The target was a NUDIX hydrolase domain-like protein from Mucorales, possibly one domain of a longer chain: EYGLTAREGRANNTVDENGIRQVAGCLPIDPINHRFLLITSTSDKNVWVIPKGGWEQDETVRQAAMRETWEEAGVKGPLTRHIGTFVEKAREGGIRAHHWIYEMEIREVAQRFPEEHKRERRW

The starting binder was a nanobody, numbered here sequentially, as is the target: EVQLVESGGGLVQAGGFLRLSCELRGSTDSGDTIAWFRQAPGKEREFVAGMFLITFYAEFVKGRFTISRDNAKSTVYLQMSSLKPEDTAIYFCARRSGLAVAYRAENFDYWGRGTQVTVSS

Co-folded model of the target and the binder:
Amino acid sequence: EYGLTAREGRANNTVDENGIRQVAGCLPIDPINHRFLLITSTSDKNVWVIPKGGWEQDETVRQAAMRETWEEAGVKGPLTRHIGTFVEKAREGGIRAHHWIYEMEIREVAQRFPEEHKRERRW
Amino acid sequence: EVQLVESGGGLVQAGGFLRLSCELRGSTDSGDTIAWFRQAPGKEREFVAGMFLITFYAEFVKGRFTISRDNAKSTVYLQMSSLKPEDTAIYFCARRSGLAVAYRAENFDYWGRGTQVTVSS
């Protein structure tokens, strides 16, 4: 259990017509040095993930992708394309979430950011 | 139920080529990370290559192996070139939920049975 039960996310998170949670995130790209930015998973420091999180009702999916990327990875920049929408399946075969993943061209890398104390960044 | 089936292993001479296949049976989930590991006799499994939105490789692989995916066939490939005798091992494909770079065996929850690759000198 990883600390998600105290959040107001269900009331504020976007779901589709079948009640499936919508998640947005980015693959942040440094096109000059030809590298990607990843962050540590909060559940396993040996796993590196793209920044992503719940799409909230008061924002567009693109806004959610950018917000989560700022909060978790401390980078900003324009979204250059929609890479795809990916299905997260439950172990028993149902669909747990849809993941809207965008490519972000990194324009700014902050030294301080919201989740800096629980995330490491890796290129 | 997710099932991984490897094929394409065999005996090959040093300097040769081999392409391993990992067929993803059952529920395919484009949000998964797929990786290849190998295990030589008497050694622990070691990470070789993986992919989700990007590809990532172990340092010893650099430039010799390429991981790719054919979504129409639900198959992930490991194209091996410039093979060396030290590449001899049983090669496993593995899957985990989530879009991630992961390179430790304990980070993966579904495993194939493995396919033997033997590189003769």

The site combined hydrophobic strand residues, including L27, F36, L38, F86 and I101, with a loop running through D44, W48 and I50. The nanobody's CDR1 lay against target F86 and K89, CDR2 against L27, F36, I50 and F86, and CDR3 along the loop, reaching L38 and I101. All structures and outcomes here were computed, and none was measured. Each mutant was compared with the parent sequence, the best design up to that point.

The first mutant combined D29S in CDR1 with Y103K in CDR3. Binder D29 had rested against target K89, while Y103 only grazed N46, W48 and R122. The pair was expected to help, and both swaps entered the parent sequence. S29 formed a hydrogen bond to the backbone of target V87, and K103 made no steady contact. Binder L99 gained packing on target I50 and K52, while S27 lost its hydrogen bond to K89. A small hydroxyl may suit the exposed strand backbone, though neither swap was tested alone.

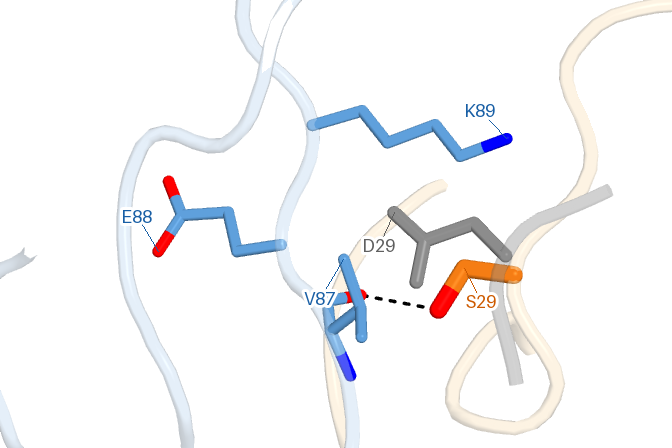
Binder D29S near target V87, E88 and K89, with the old side chain gray, the new one orange and target residues blue. Dashes in these pictures mark polar contacts in a single prediction; the discussion ignores those that don't recur across predictions.

S30L, A100L and A102M enlarged three small binder residues. S30 had packed on target F86, A100 had brushed V47, W48 and V49, and A102 had brushed V47. Together they were expected to hurt badly. No reliable complex emerged, so crowding was only one possible explanation.

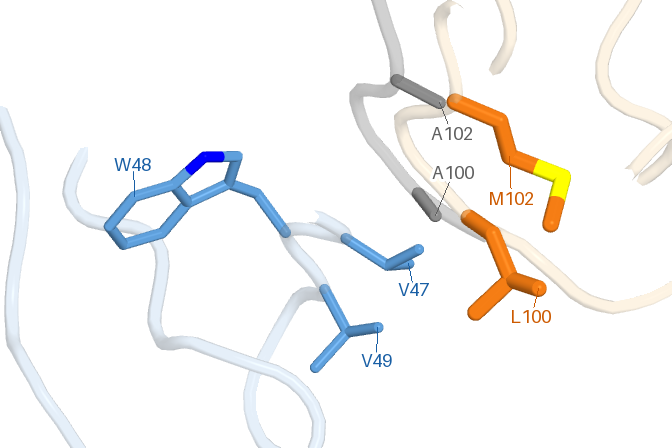
Binder A100L and A102M beside target V47, W48 and V49.

Another mutant paired A100Y, beside the same target loop, with Y110D, at a CDR3 position without steady target contact. This too was expected to hurt greatly, and the binder could not be placed with confidence. A ring at 100 may have been too large, or losing Y110 may have unsettled CDR3.

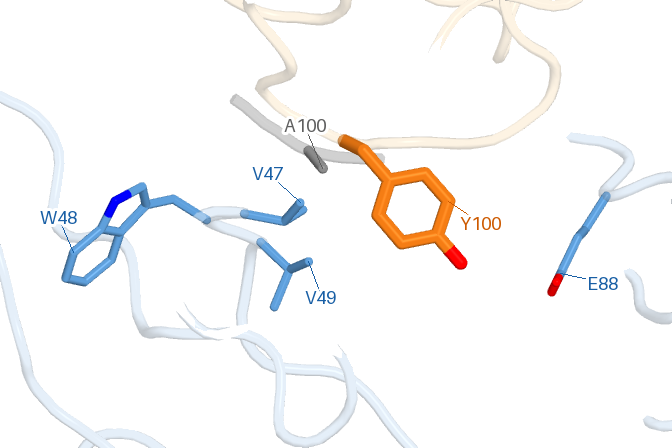
Binder A100Y with target V47, W48, V49 and E88.

G31P and V101F came next. Binder G31 had lightly touched target F86, while V101 packed on L38 and shared a backbone hydrogen bond with W48. The swaps were expected to hurt severely and left the binding geometry uncertain. Proline could have constrained CDR1, and phenylalanine could have overfilled the space beside L38.

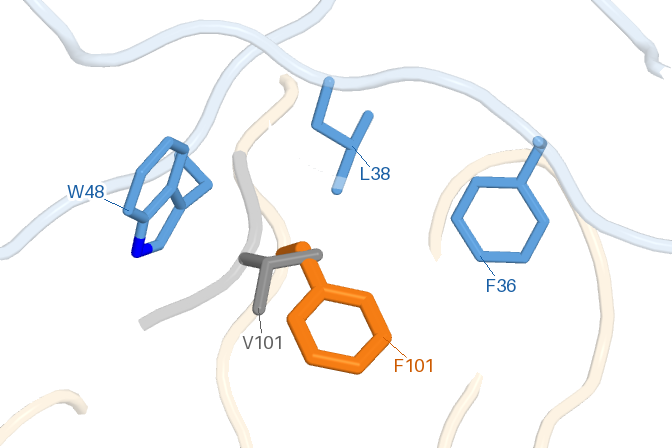
Binder V101F among target F36, L38 and W48.

S27N, L53H and N107T altered all three CDRs. Binder S27 had skimmed target K89, L53 had packed on F86, and N107 had hydrogen-bonded to D44. The mutant was expected to hurt a great deal and gave no dependable model. A polar histidine on a hydrophobic patch was a plausible cause, but one among several.

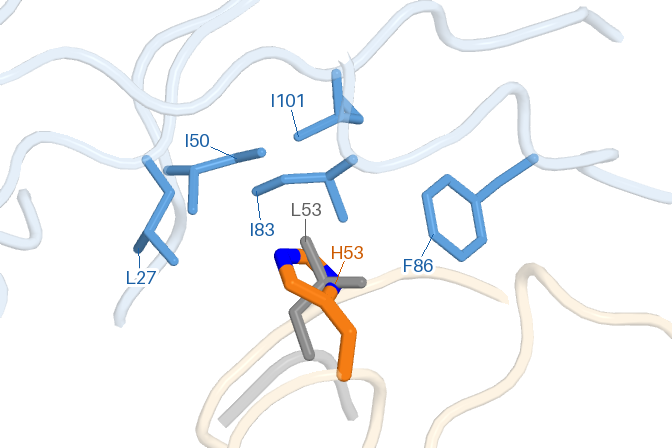
Binder L53H with target L27, I50, I83, F86 and I101.

In CDR1, S27G removed a side chain that grazed target K89, and S29T added a methyl group to the serine bonded to V87. Little change was expected, and the parent sequence stayed. Neither new residue held a steady contact. Binder L53 gained target I83, while F52 lost I50 and L99 lost I50 and K52. The serine's hydrogen bond thus seemed dispensable, or its loss was offset.

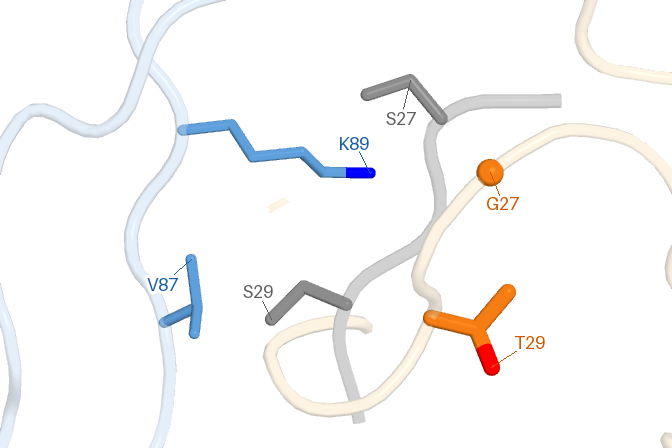
Binder S29T and S27G near target V87 and K89.

T28R replaced a CDR1 threonine that had a backbone hydrogen bond to target K89. It was expected to make no real difference and was not kept. The arginine scarcely met K89, binder S30 gained a hydrogen bond to the V87 backbone, and F52 and L99 again lost their packing on I50, L99 also leaving K52. CDR1 apparently had more than one way to hold the strand.

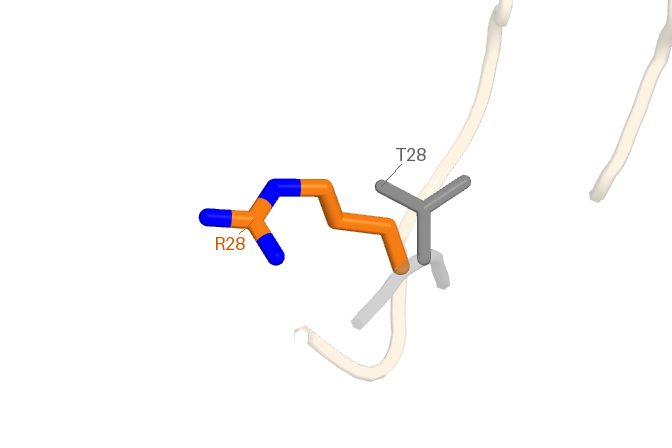
Binder T28R, with no target residue close enough to be drawn.

S30D, I34V and N107G were tried together. Binder S30 had packed on target F86, I34 had no steady contact, and N107 had bonded to D44. The combination was expected to hurt. D30 still lay on F86, but V34 and G107 held nothing steadily. Binder S29 moved its hydrogen bond from the backbone of V87 to that of K89, and F52 and L99 left I50. A carboxylate against an aromatic face, or the lost link to D44, could have been responsible.

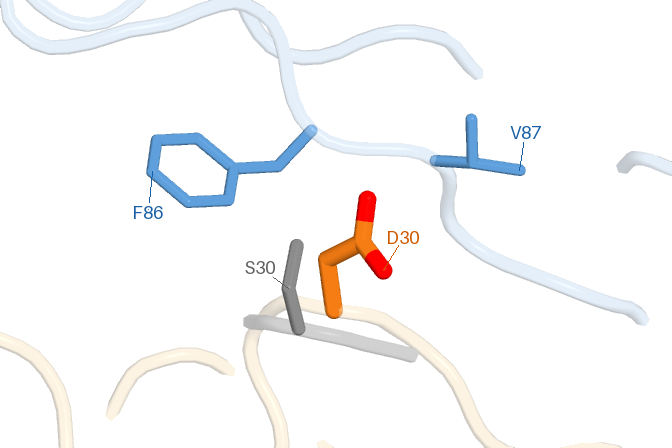
Binder S30D beside target F86 and V87.

V101P alone changed the CDR3 valine that packed on target L38 and paired with the backbone of W48. It was expected to hurt sharply, and no credible arrangement of the two proteins was found. Proline lacks an amide hydrogen and restricts the backbone, so it probably disrupted the pairing with W48.

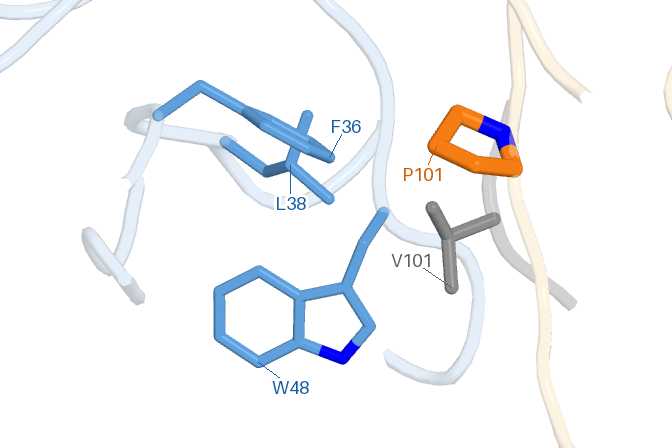
Binder V101P among target F36, L38 and W48.

T28Y and R104L replaced the binder threonine bonded to target K89 and an arginine resting on N46. The expected effect was roughly neutral, and neither was adopted. Y28 only brushed K89, while L104 still packed on N46. That packing seemed to need no charge, and the hydrogen bond at 28 again looked expendable.

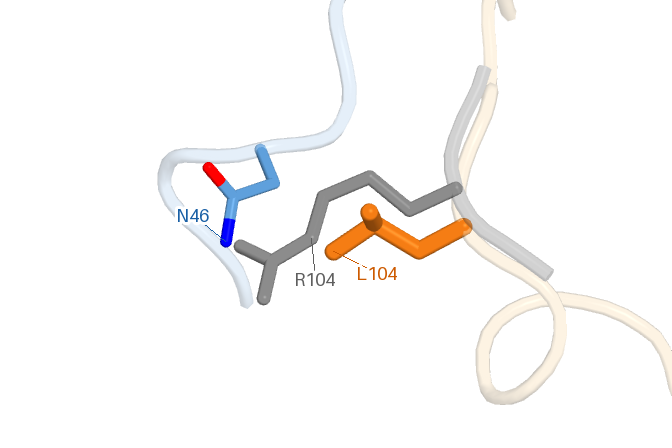
Binder R104L against target N46.

S27K put a positive charge where the binder grazed target K89, and F52Y added a hydroxyl to the CDR2 ring packed on I50. These swaps were expected to hurt, and the modelled complex was too uncertain to interpret. Repulsion from target K89 and R91 was conceivable, as was a poorly accommodated hydroxyl.

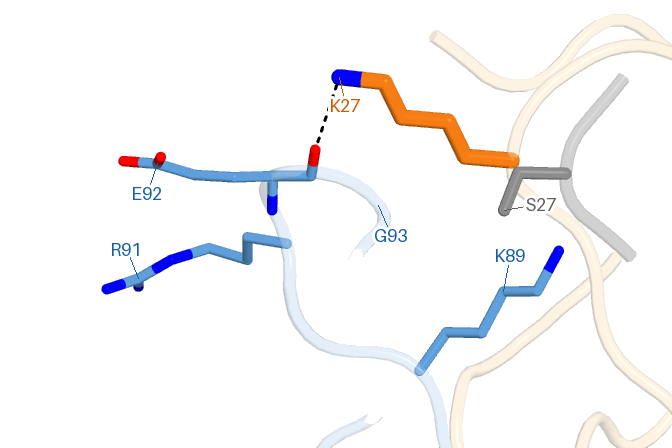
Binder S27K near target K89, R91, E92 and G93.

F52Y was then combined with L53K, changing the neighboring binder residues that packed on target I50 and F86. This mutant was expected to hurt heavily and had no trustworthy placement. Burying lysine among hydrophobic side chains would be costly, although the tyrosine, never tested alone, may have contributed.

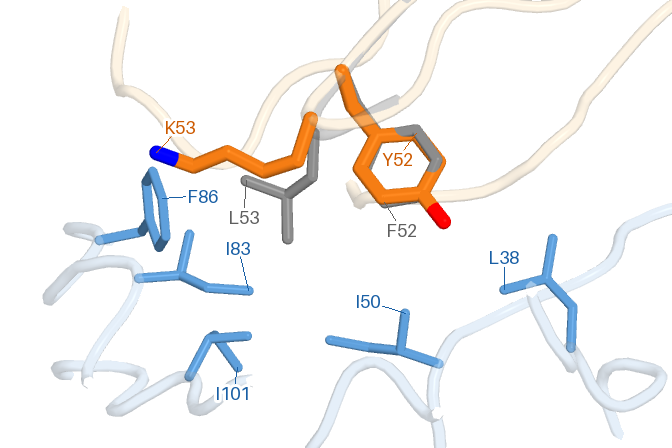
Binder L53K and F52Y, laid onto the earlier design's pose, with target L38, I50, I83, F86 and I101.

F52M by itself exchanged the ring on target I50 for a flexible, unbranched side chain. It was expected to help and joined the parent sequence. M52 hardly touched I50, but binder L53 now packed there. In CDR1, S29 gained packing on target K89 and G31 formed a backbone hydrogen bond with V87, while binder L99 lost target I50, K52 and H99. The benefit seemed indirect, with the slimmer residue perhaps letting CDR1 and CDR2 settle against the strands.

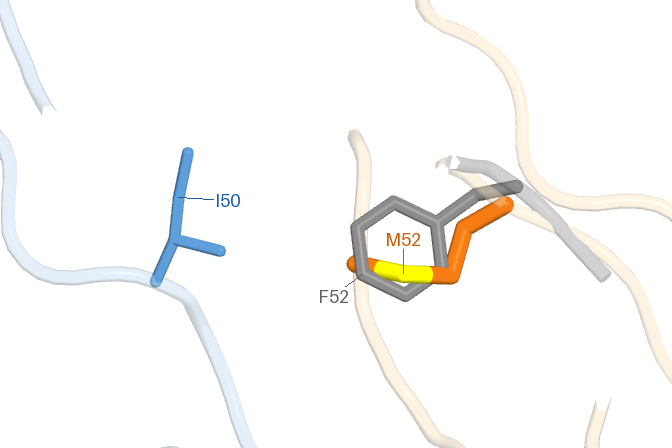
Binder F52M beside target I50.

G31F and I34V followed in CDR1, where G31 now paired with the backbone of target V87 and I34 had no steady contact. The two were expected to help, and both were carried forward. F31 packed on target F86, E88 and H99 in place of the backbone bond, while V34 stayed out of contact. Binder L53 gained target L27, and L99 lost F86. The ring probably covered surface that glycine had left open, though a contribution from V34 could not be excluded.

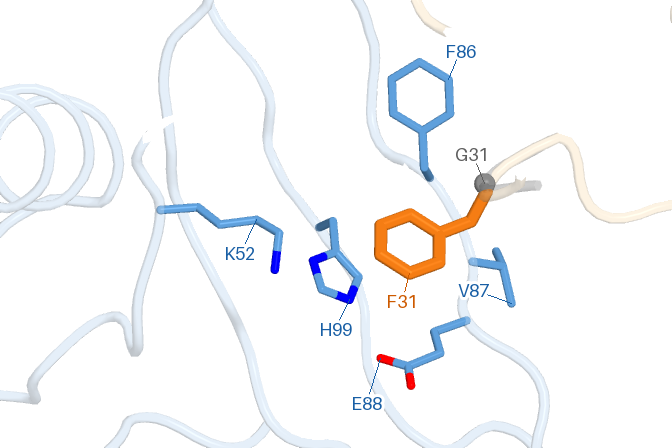
Binder G31F with target K52, F86, V87, E88 and H99.

A100V modestly enlarged the CDR3 alanine that skimmed target V47, W48 and V49. It was expected neither to help nor to hurt, so alanine remained. The valine packed on V47 and V49 without evident gain. The position seemed to have room for a small branched residue, whereas the mutants containing leucine or tyrosine there had fared far worse.

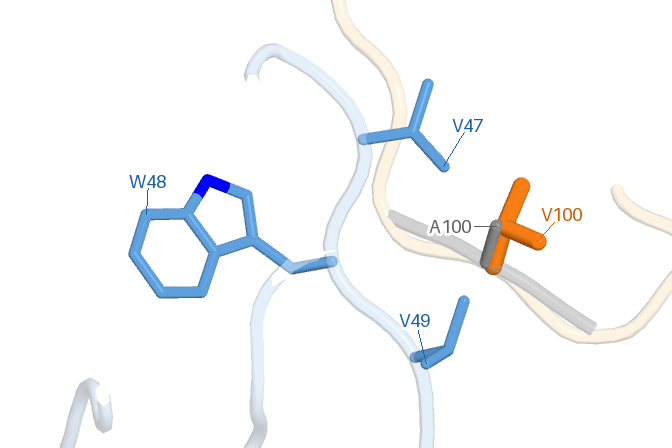
Binder A100V beside target V47, W48 and V49.

A105S, E106R and N107D rewrote a stretch of CDR3 in which only N107 had a steady contact, its hydrogen bond to target D44. The set was expected to help and became part of the parent sequence. S105 and R106 made no steady contact, and D107 sat close to the like charge of D44, normally a liability. Binder R104, however, gained a salt bridge with D44. The altered charges may have repositioned that arginine, but no single swap could be credited.

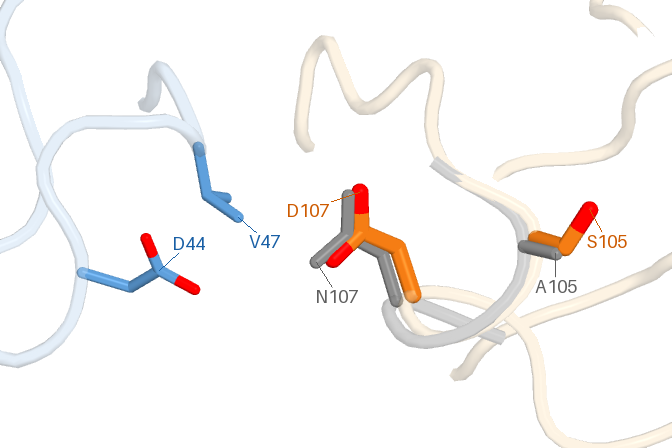
Binder N107D and A105S near target D44 and V47.

T28V and L53G changed the binder threonine bonded to target K89 and the leucine now packed on L27, I50 and F86. They were expected to hurt substantially. V28 only grazed K89 and G53 only grazed F86, although binder L99 regained F86. Since other swaps at 28 had lost the same bond without apparent cost, removing the leucine was the likelier cause.

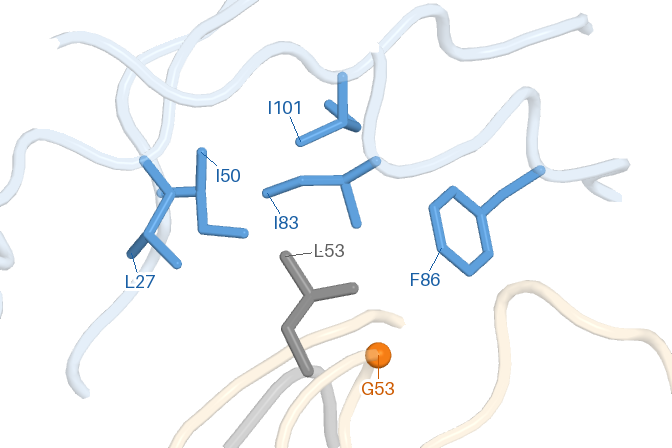
Binder L53G with target L27, I50, I83, F86 and I101.

The best design carried D29S, G31F, I34V, F52M, Y103K, A105S, E106R and N107D. It was predicted to be far better than the start, with moderate confidence in the interface, and its sequence was: EVQLVESGGGLVQAGGFLRLSCELRGSTSSFDTVAWFRQAPGKEREFVAGMMLITFYAEFVKGRFTISRDNAKSTVYLQMSSLKPEDTAIYFCARRSGLAVAKRSRDFDYWGRGTQVTVSS

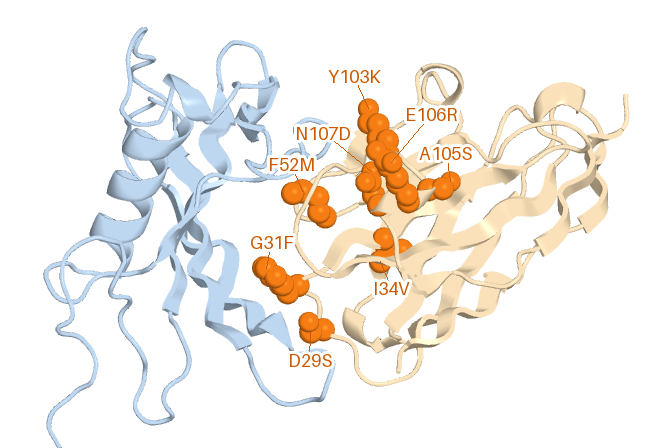
The final complex, with the target pale blue, the binder pale orange and side chains that differ from the start as orange spheres.

The predictions favored hydrophobic coverage of the target's strands. Binder L53 spanned target L27, I50 and F86, I54 lay on L27 and F36, and the ring of F31 covered F86, E88 and H99. Methionine was preferred to phenylalanine at binder position 52. In CDR3, V101 supplied a compact side chain against target L38 and W48, and a backbone able to pair with W48.

Polar contacts bordered this core. Binder T28 and S29 hydrogen-bonded to target K89 and V87, though both tolerated change, and the small S30 rested on F86. Binder R104 and D109 formed salt bridges with target D44 and R91. The predictions argued most directly against proline at binder position 101. On the weaker evidence of combined swaps, they also disfavored polar residues or glycine at 53, tyrosine at 52, proline at 31, and side chains larger than valine at 100 or 101.